# Design review: a minibinder against a chromosome segregation ATPase

The target was a chromosome segregation ATPase from Pseudomonas aeruginosa.

Target sequence: MRLQVKQLQEKLGSQERQQADVSNQFGGQGKRLDQLASDLKAQQESAAQLVAQLDGKLQTLAAEQEKLKALQVELGKTNEQLKALGGDVAALKKQGNPSQTIKGIQDDLLVLRSQLDNRPAQGGNTAEFDAFRTQVMRNINTLQAQVQNLQQQLNTR

Starting binder sequence: MSERELLERIESLIGRSFGLIQEAIRERNIERIRRLIKLFPILVREAILLFAGEPGAEERAERIIEEAREILEEIVEESRS

Predicted complex (target, then binder):
Amino acid sequence: MRLQVKQLQEKLGSQERQQADVSNQFGGQGKRLDQLASDLKAQQESAAQLVAQLDGKLQTLAAEQEKLKALQVELGKTNEQLKALGGDVAALKKQGNPSQTIKGIQDDLLVLRSQLDNRPAQGGNTAEFDAFRTQVMRNINTLQAQVQNLQQQLNTR
Amino acid sequence: MSERELLERIESLIGRSFGLIQEAIRERNIERIRRLIKLFPILVREAILLFAGEPGAEERAERIIEEAREILEEIVEESRS
């Protein structure tokens, strides 16, 4: 009886120590899981910041490409207009039909008006550009009215 | 030459061209109106490109300013005959 009770007490003590060790391992695994979850959240936040950065750079590149395309178109138009102006200077010694010339002037003013209407303000001087656009549009409107009046005067003569 | 100075010179040339066009209209000089009207959009376009900060616009504007000045002076000389 006494020997069997002592052996059972020793087994119970050993099982209690084994259960404590298993409980400590679960606590340690719980801390590891918490650390992994925190690391995953930090990695997800870092990835989200990188995606936002890349999206911003993509938008900048797209805007730069549109600027380059617009510049190429404007360079082509400016070069053609300079060649036409040089040719007009050489050819203006010969007078053309006044009514046809006035109609051409009206068409040129309409094209310029359309170009100003369709161009959004860009750059850091938006208010200054808007003032410039407004003034040029007023000038175009004035010229269109005066040229139309001139055309009517020629038609009644 | 700075972007600001170039813009000021182009805007001055635009104003001068506008004034000369109005004088040509009053004189009914249709050919001078036509010449000036073709210069006007060139100056306006270059000002737009300078406002937008387009690459190469400053060098092009310097050339356009000098060529436009020469053309305007030629037109003024012709009107004094």

Nothing was measured in the laboratory; every structure and outcome here is a computed prediction.

## Helix 1 and the far end of helix 2

The first round put glutamate in place of Arg4 and arginine in place of Phe18. This variant was predicted to be a far weaker binder than the start, which remained the running best. Arg4 had formed a salt bridge with target Glu128, while Phe18 had rested against target Asn139, Thr142 and Leu143. The variant could not be placed reliably, so charge repulsion and lost aromatic packing were only plausible causes.

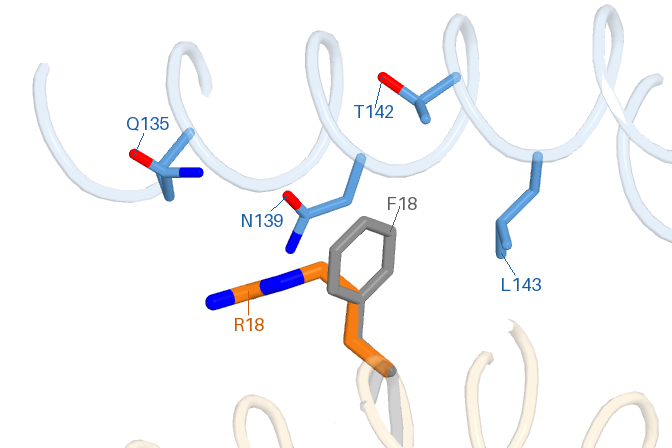
Arginine (orange) in place of Phe18 (gray), overlaid on the earlier pose, with target Asn139, Thr142 and Leu143 (blue). Only one of the repeated predictions is pictured each time, with dashes for its possible hydrogen bonds; the description keeps to bonds found in a majority of the models.

Next came lysine in place of Glu11, isoleucine in place of Gly19 and aspartate in place of Leu49. The variant gained predicted affinity and became the running best. Lys11 kept the packing against target Phe132 and added a salt bridge to target Glu128, although binder Glu8 now lay near that acid too. Asp49 paired with target Arg119, which leucine had only grazed. Position 19 made no lasting contact either way, so the new charge pairs were the likelier explanation, though neither was tested alone.

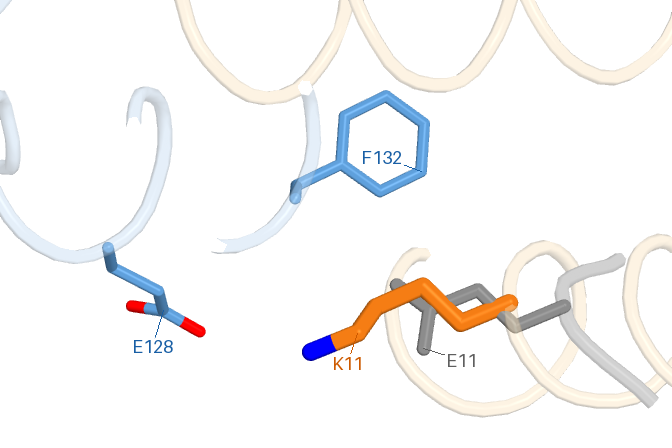
Lysine in place of Glu11, with target Glu128 and Phe132.

Serine in place of Ala52 looked like a wash in the prediction and was not kept. Neither side chain engaged the target consistently from this end of helix 2.

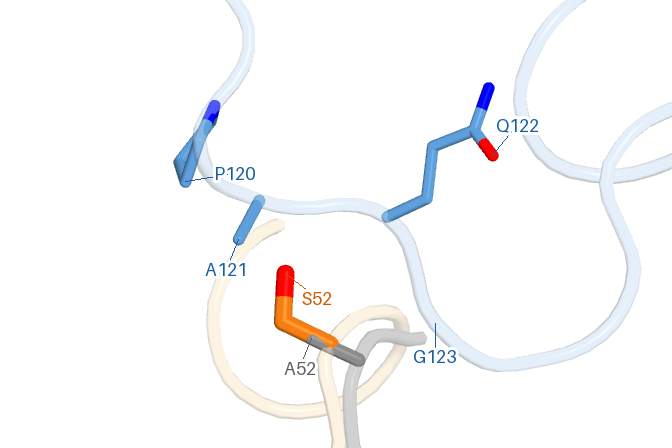
Serine in place of Ala52, with target Pro120 through Gly123.

## Around the turn between helices 1 and 2

Histidine in place of Ile25 made a weaker predicted binder and was dropped. Isoleucine had leaned on target Gln146. Histidine kept that contact, hydrogen-bonded to the same residue's backbone and reached target Leu150, while binder Gln22 also bonded to Gln146. These added contacts did not explain the loss.

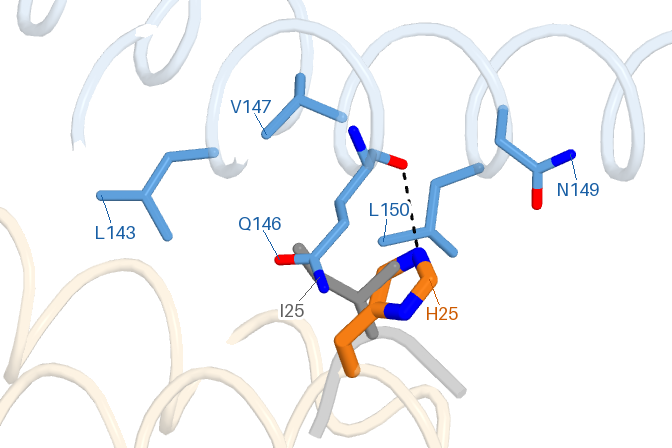
Histidine in place of Ile25, with target Gln146, Val147 and Leu150.

With histidine in place of Arg4 and arginine in place of Ile30, the binder lost predicted affinity, and the running best stood. His4 gave up the salt bridge to target Glu128. Ile30 had nestled among target Pro98, Thr101, Ile102 and Leu150, whereas arginine retained only Pro98. Either loss could have outweighed the gains elsewhere, which included a salt bridge from binder Arg34 to target Asp108.

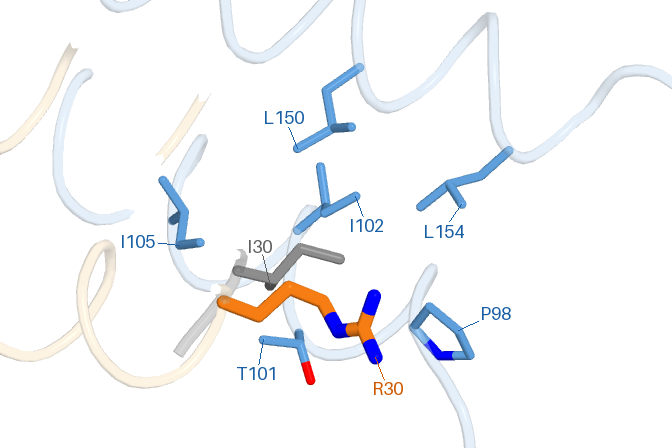
Arginine in place of Ile30, with target Pro98, Thr101, Ile102 and Leu150.

Phenylalanine in place of Ile21, isoleucine in place of Arg34 and threonine in place of Arg60 together looked neutral in the prediction and were set aside. Position 21 still met target Leu143. Position 34 kept target Thr101 but traded Ile105 for Leu92, and Thr60 reached target Glu74 from a previously unengaged site on helix 3.

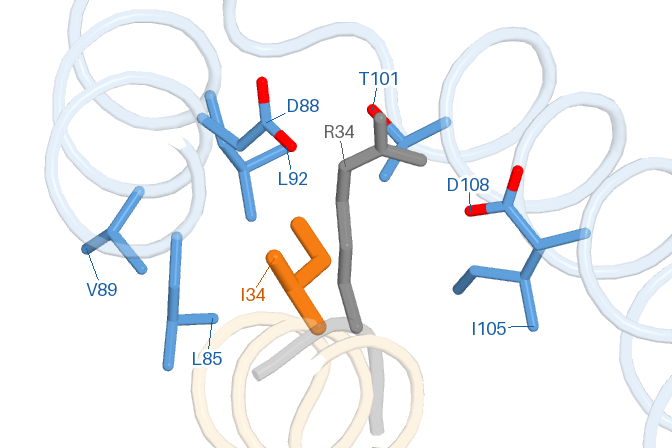
Isoleucine in place of Arg34, with target Leu92, Thr101 and Ile105.

## The middle of helix 1 and the flank of helix 3

Tyrosine in place of Lys11 with serine in place of Phe18 gave a much weaker predicted binder, which was discarded. No dependable bound arrangement emerged. The edits removed both the charge that had paired with target Glu128 and the ring that had covered target Asn139, Thr142 and Leu143. As in the first round, losing Phe18 was a suspect, but its effect was not isolated.

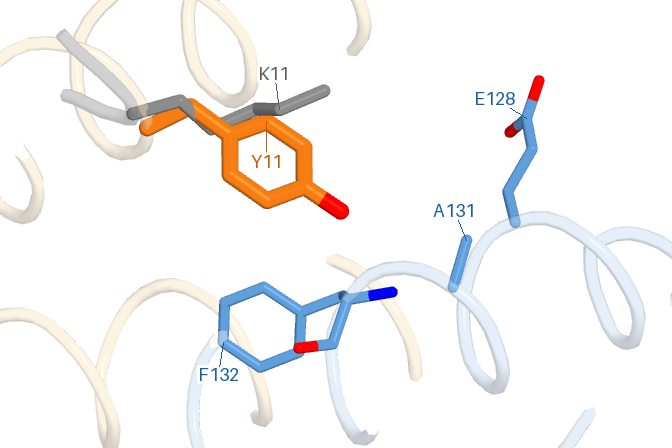
Tyrosine in place of Lys11, with target Glu128, Ala131 and Phe132.

Isoleucine in place of Arg63 appeared to make no difference to modelled binding and was not adopted. Arginine had lacked a regular partner, and isoleucine's new contact with target Leu75 apparently added little.

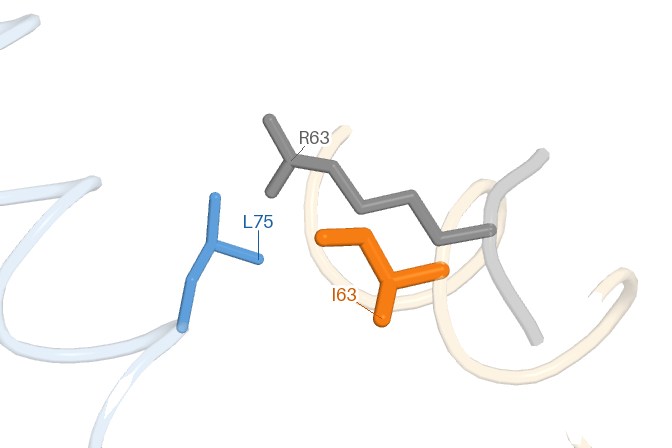
Isoleucine in place of Arg63, with target Leu75.

## Helix 2 against target Leu112 and Phe132

The variant with tyrosine in place of Phe40 and leucine in place of Phe51 gained computed affinity and became the running best. Tyr40 stayed on target Leu112 but left Val136. Leu51 preserved the ring's contacts with target Glu128, Phe129 and Phe132, and binder Ile48 now reached Phe132 as well. The helix may have fitted more snugly, but neither edit could be credited alone.

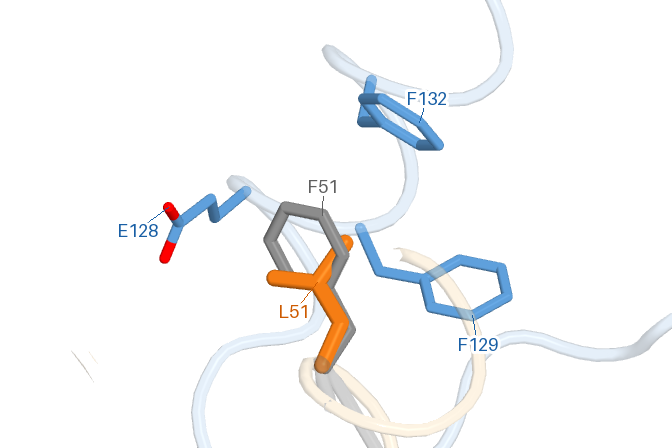
Leucine in place of Phe51, with target Glu128, Phe129 and Phe132 and the old binder overlaid on the new pose.

Alanine in place of Pro41 looked like an improvement in predicted binding and was carried forward. Both residues lay against target Leu112. Binder Tyr40 gained a hydrogen bond to target Asn139, while binder Ile37 lost contact with target Ile105 and Asp108. Proline interrupts a helix's backbone hydrogen bonding, so alanine plausibly relieved a distortion while staying small.

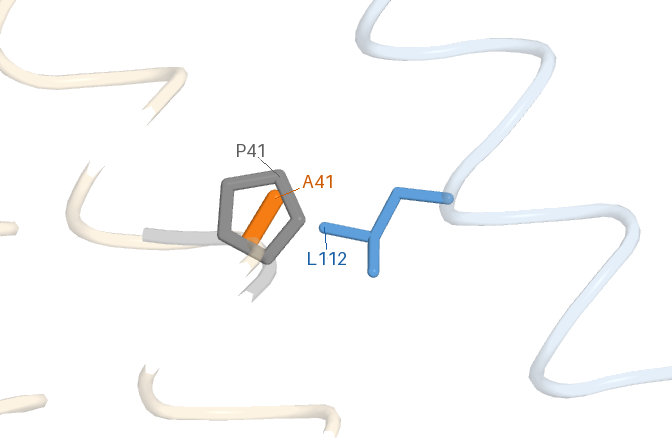
Alanine in place of Pro41, with target Leu112.

Valine in place of both Ala41 and Leu51 produced a far weaker binder in the model, so the running best held. Val41 still touched target Leu112, but Val51 kept only target Phe129, losing Glu128 and Phe132. Shorter reach at position 51 could have been responsible, as could valine's branching near the backbone, which suits helices poorly at either site.

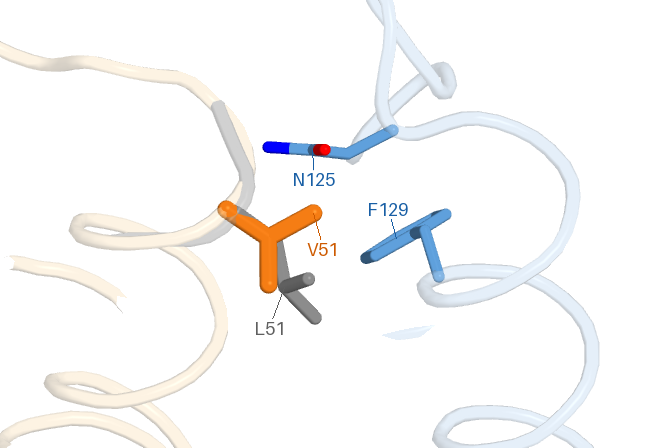
Valine in place of Leu51, with target Asn125 and Phe129 and the old binder overlaid on the new pose.

## The polar rim and neighbouring packing sites

With glutamine in place of both Glu31 and Arg34, the binder kept its predicted affinity, and the running best was unchanged. Glu31 had only brushed target Lys94 and Thr101, whereas Gln31 packed against target Gln95 and hydrogen-bonded to its backbone. Gln34 held target Thr101 and Ile105 but lost Gly104 and the Asp108 salt bridge, suggesting that the bridge was either dispensable or compensated.

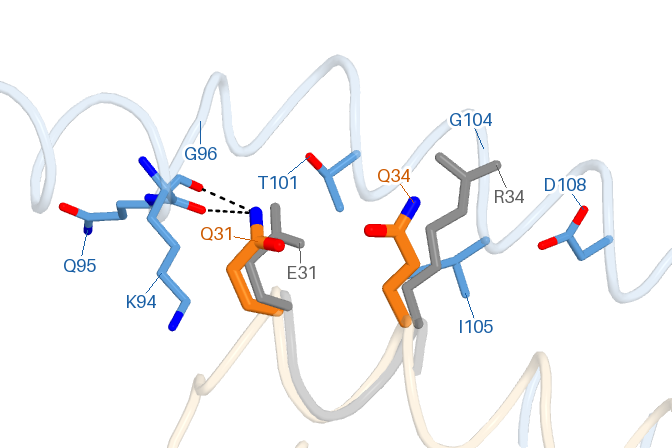
Glutamine in place of Glu31 and Arg34, with target Gln95, Thr101, Ile105 and Asp108.

Tyrosine in place of Phe18 looked like an even trade in the prediction and was not retained. The ring stayed against target Asn139 and Leu143, though no longer Thr142, consistent with either aromatic residue serving here.

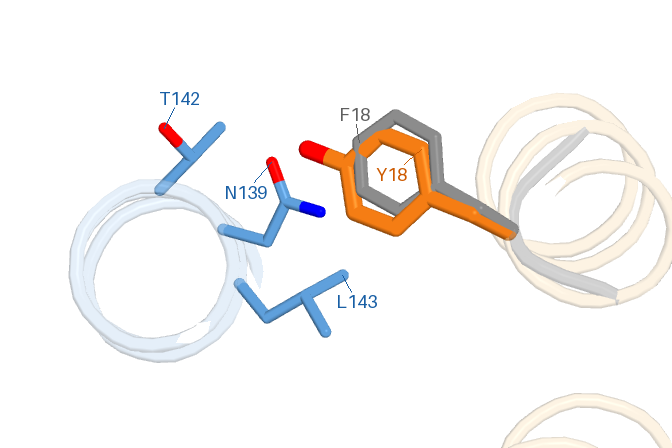
Tyrosine in place of Phe18, with target Asn139, Thr142 and Leu143 and the old binder overlaid on the new pose.

Lysine in place of Arg28, histidine in place of Tyr40 and lysine in place of Glu54 made a weaker predicted binder and were dropped. Lys28 stayed on target Leu150 but lost the hydrogen bond to Gln153. His40 scarcely reached target Leu112 and no longer bonded to Asn139. In the loop after helix 2, Lys54 turned a salt bridge with target Arg119 into a meeting of positive charges. Any of these could have contributed.

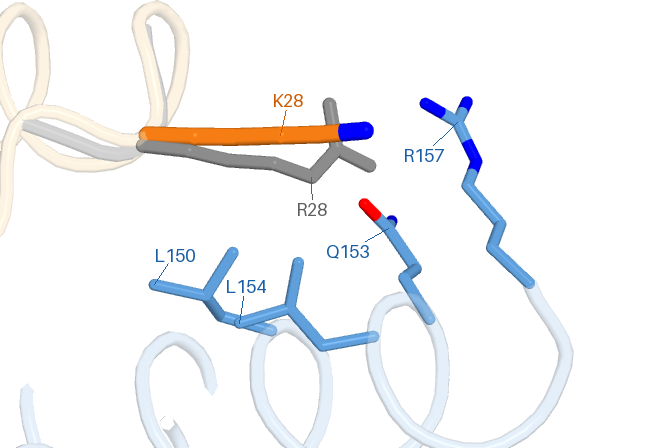
Lysine in place of Arg28, with target Leu150, Gln153 and Arg157 and the old binder overlaid on the new pose.

The variant with isoleucine in place of Leu7 and lysine in place of Glu31 held its computed affinity without displacing the running best. Position 7 remained at the fringe of target Glu128. Lys31 exchanged glutamate's glancing contacts for packing against target Leu92 and Lys93 and a hydrogen bond to the latter's backbone, while binder Val44 lost target Phe132.

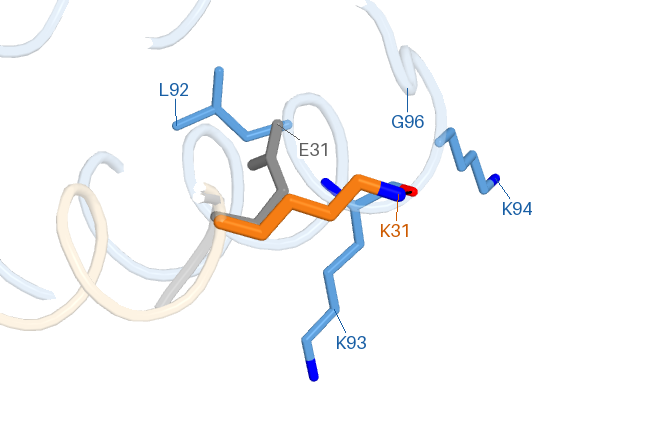
Lysine in place of Glu31, with target Leu92 and Lys93 and the old binder overlaid on the new pose.

Histidine in place of Ile25 with tryptophan in place of Ile37 looked like a step backward in predicted binding and was not kept. His25 again added target Leu150, and Trp37 spread beyond target Leu109 to Asp108, Leu112 and Leu143. However, binder Ile33 lost target Ile105, and binder Arg34 lost target Gly104 and Asp108. The large ring may have displaced its neighbours, but His25 had already been unfavorable alone, leaving tryptophan's role uncertain.

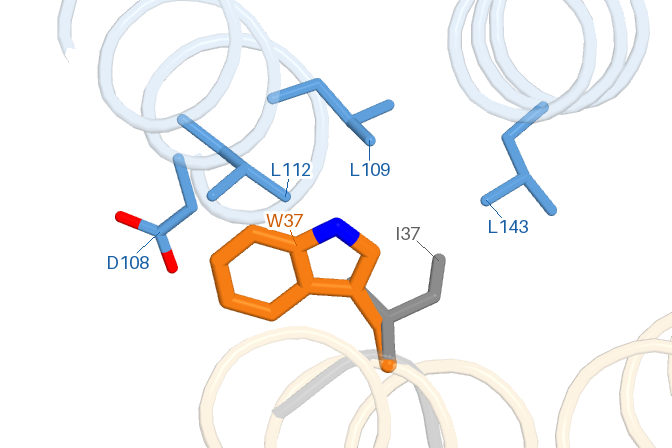
Tryptophan in place of Ile37, with target Asp108, Leu109, Leu112 and Leu143 and the old binder overlaid on the new pose.

## The whole interface

The overall best design carried Lys11, Ile19, Tyr40, Ala41, Asp49 and Leu51, and was predicted to bind far better than the start.

Final binder sequence: MSERELLERIKSLIGRSFILIQEAIRERNIERIRRLIKLYAILVREAIDLLAGEPGAEERAERIIEEAREILEEIVEESRS

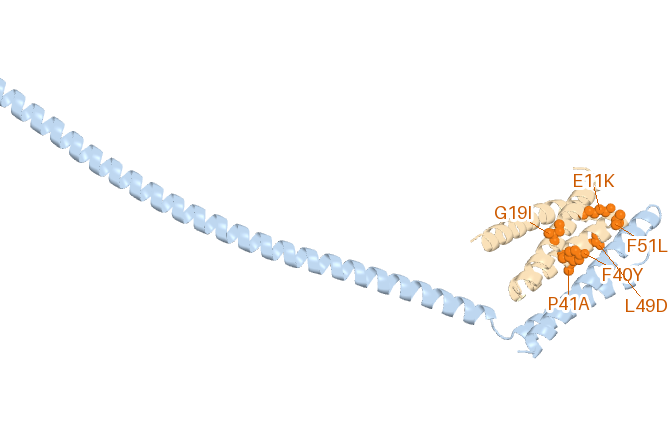
The final complex, with the target pale blue, the binder pale orange and side chains that differ from the start as orange spheres.

The predictions favored a largely nonpolar face across binder helices 1 and 2. Position 18 accepted phenylalanine or tyrosine against target Leu143, and isoleucine remained the choice at 25, 30 and 37. Near target Leu112, alanine was preferred to proline at 41, alongside tyrosine at 40. Leucine at 51 reached target Phe129 and Phe132, beside binder Val44 and Ile48, which were never varied.

Around that face, the favored designs had complementary charges: positive at binder positions 4 and 11 for target Glu128, and negative at 49 and 54 for target Arg119. Extra contacts from position 31 or helix 3 brought no net predicted benefit. The predictions argued directly against histidine at 25. Less certainly, because the edits came in combinations, they argued against removing the ring at 18, putting a charge at 30, using valine at 41 and 51, or reversing the charges at 4 and 54.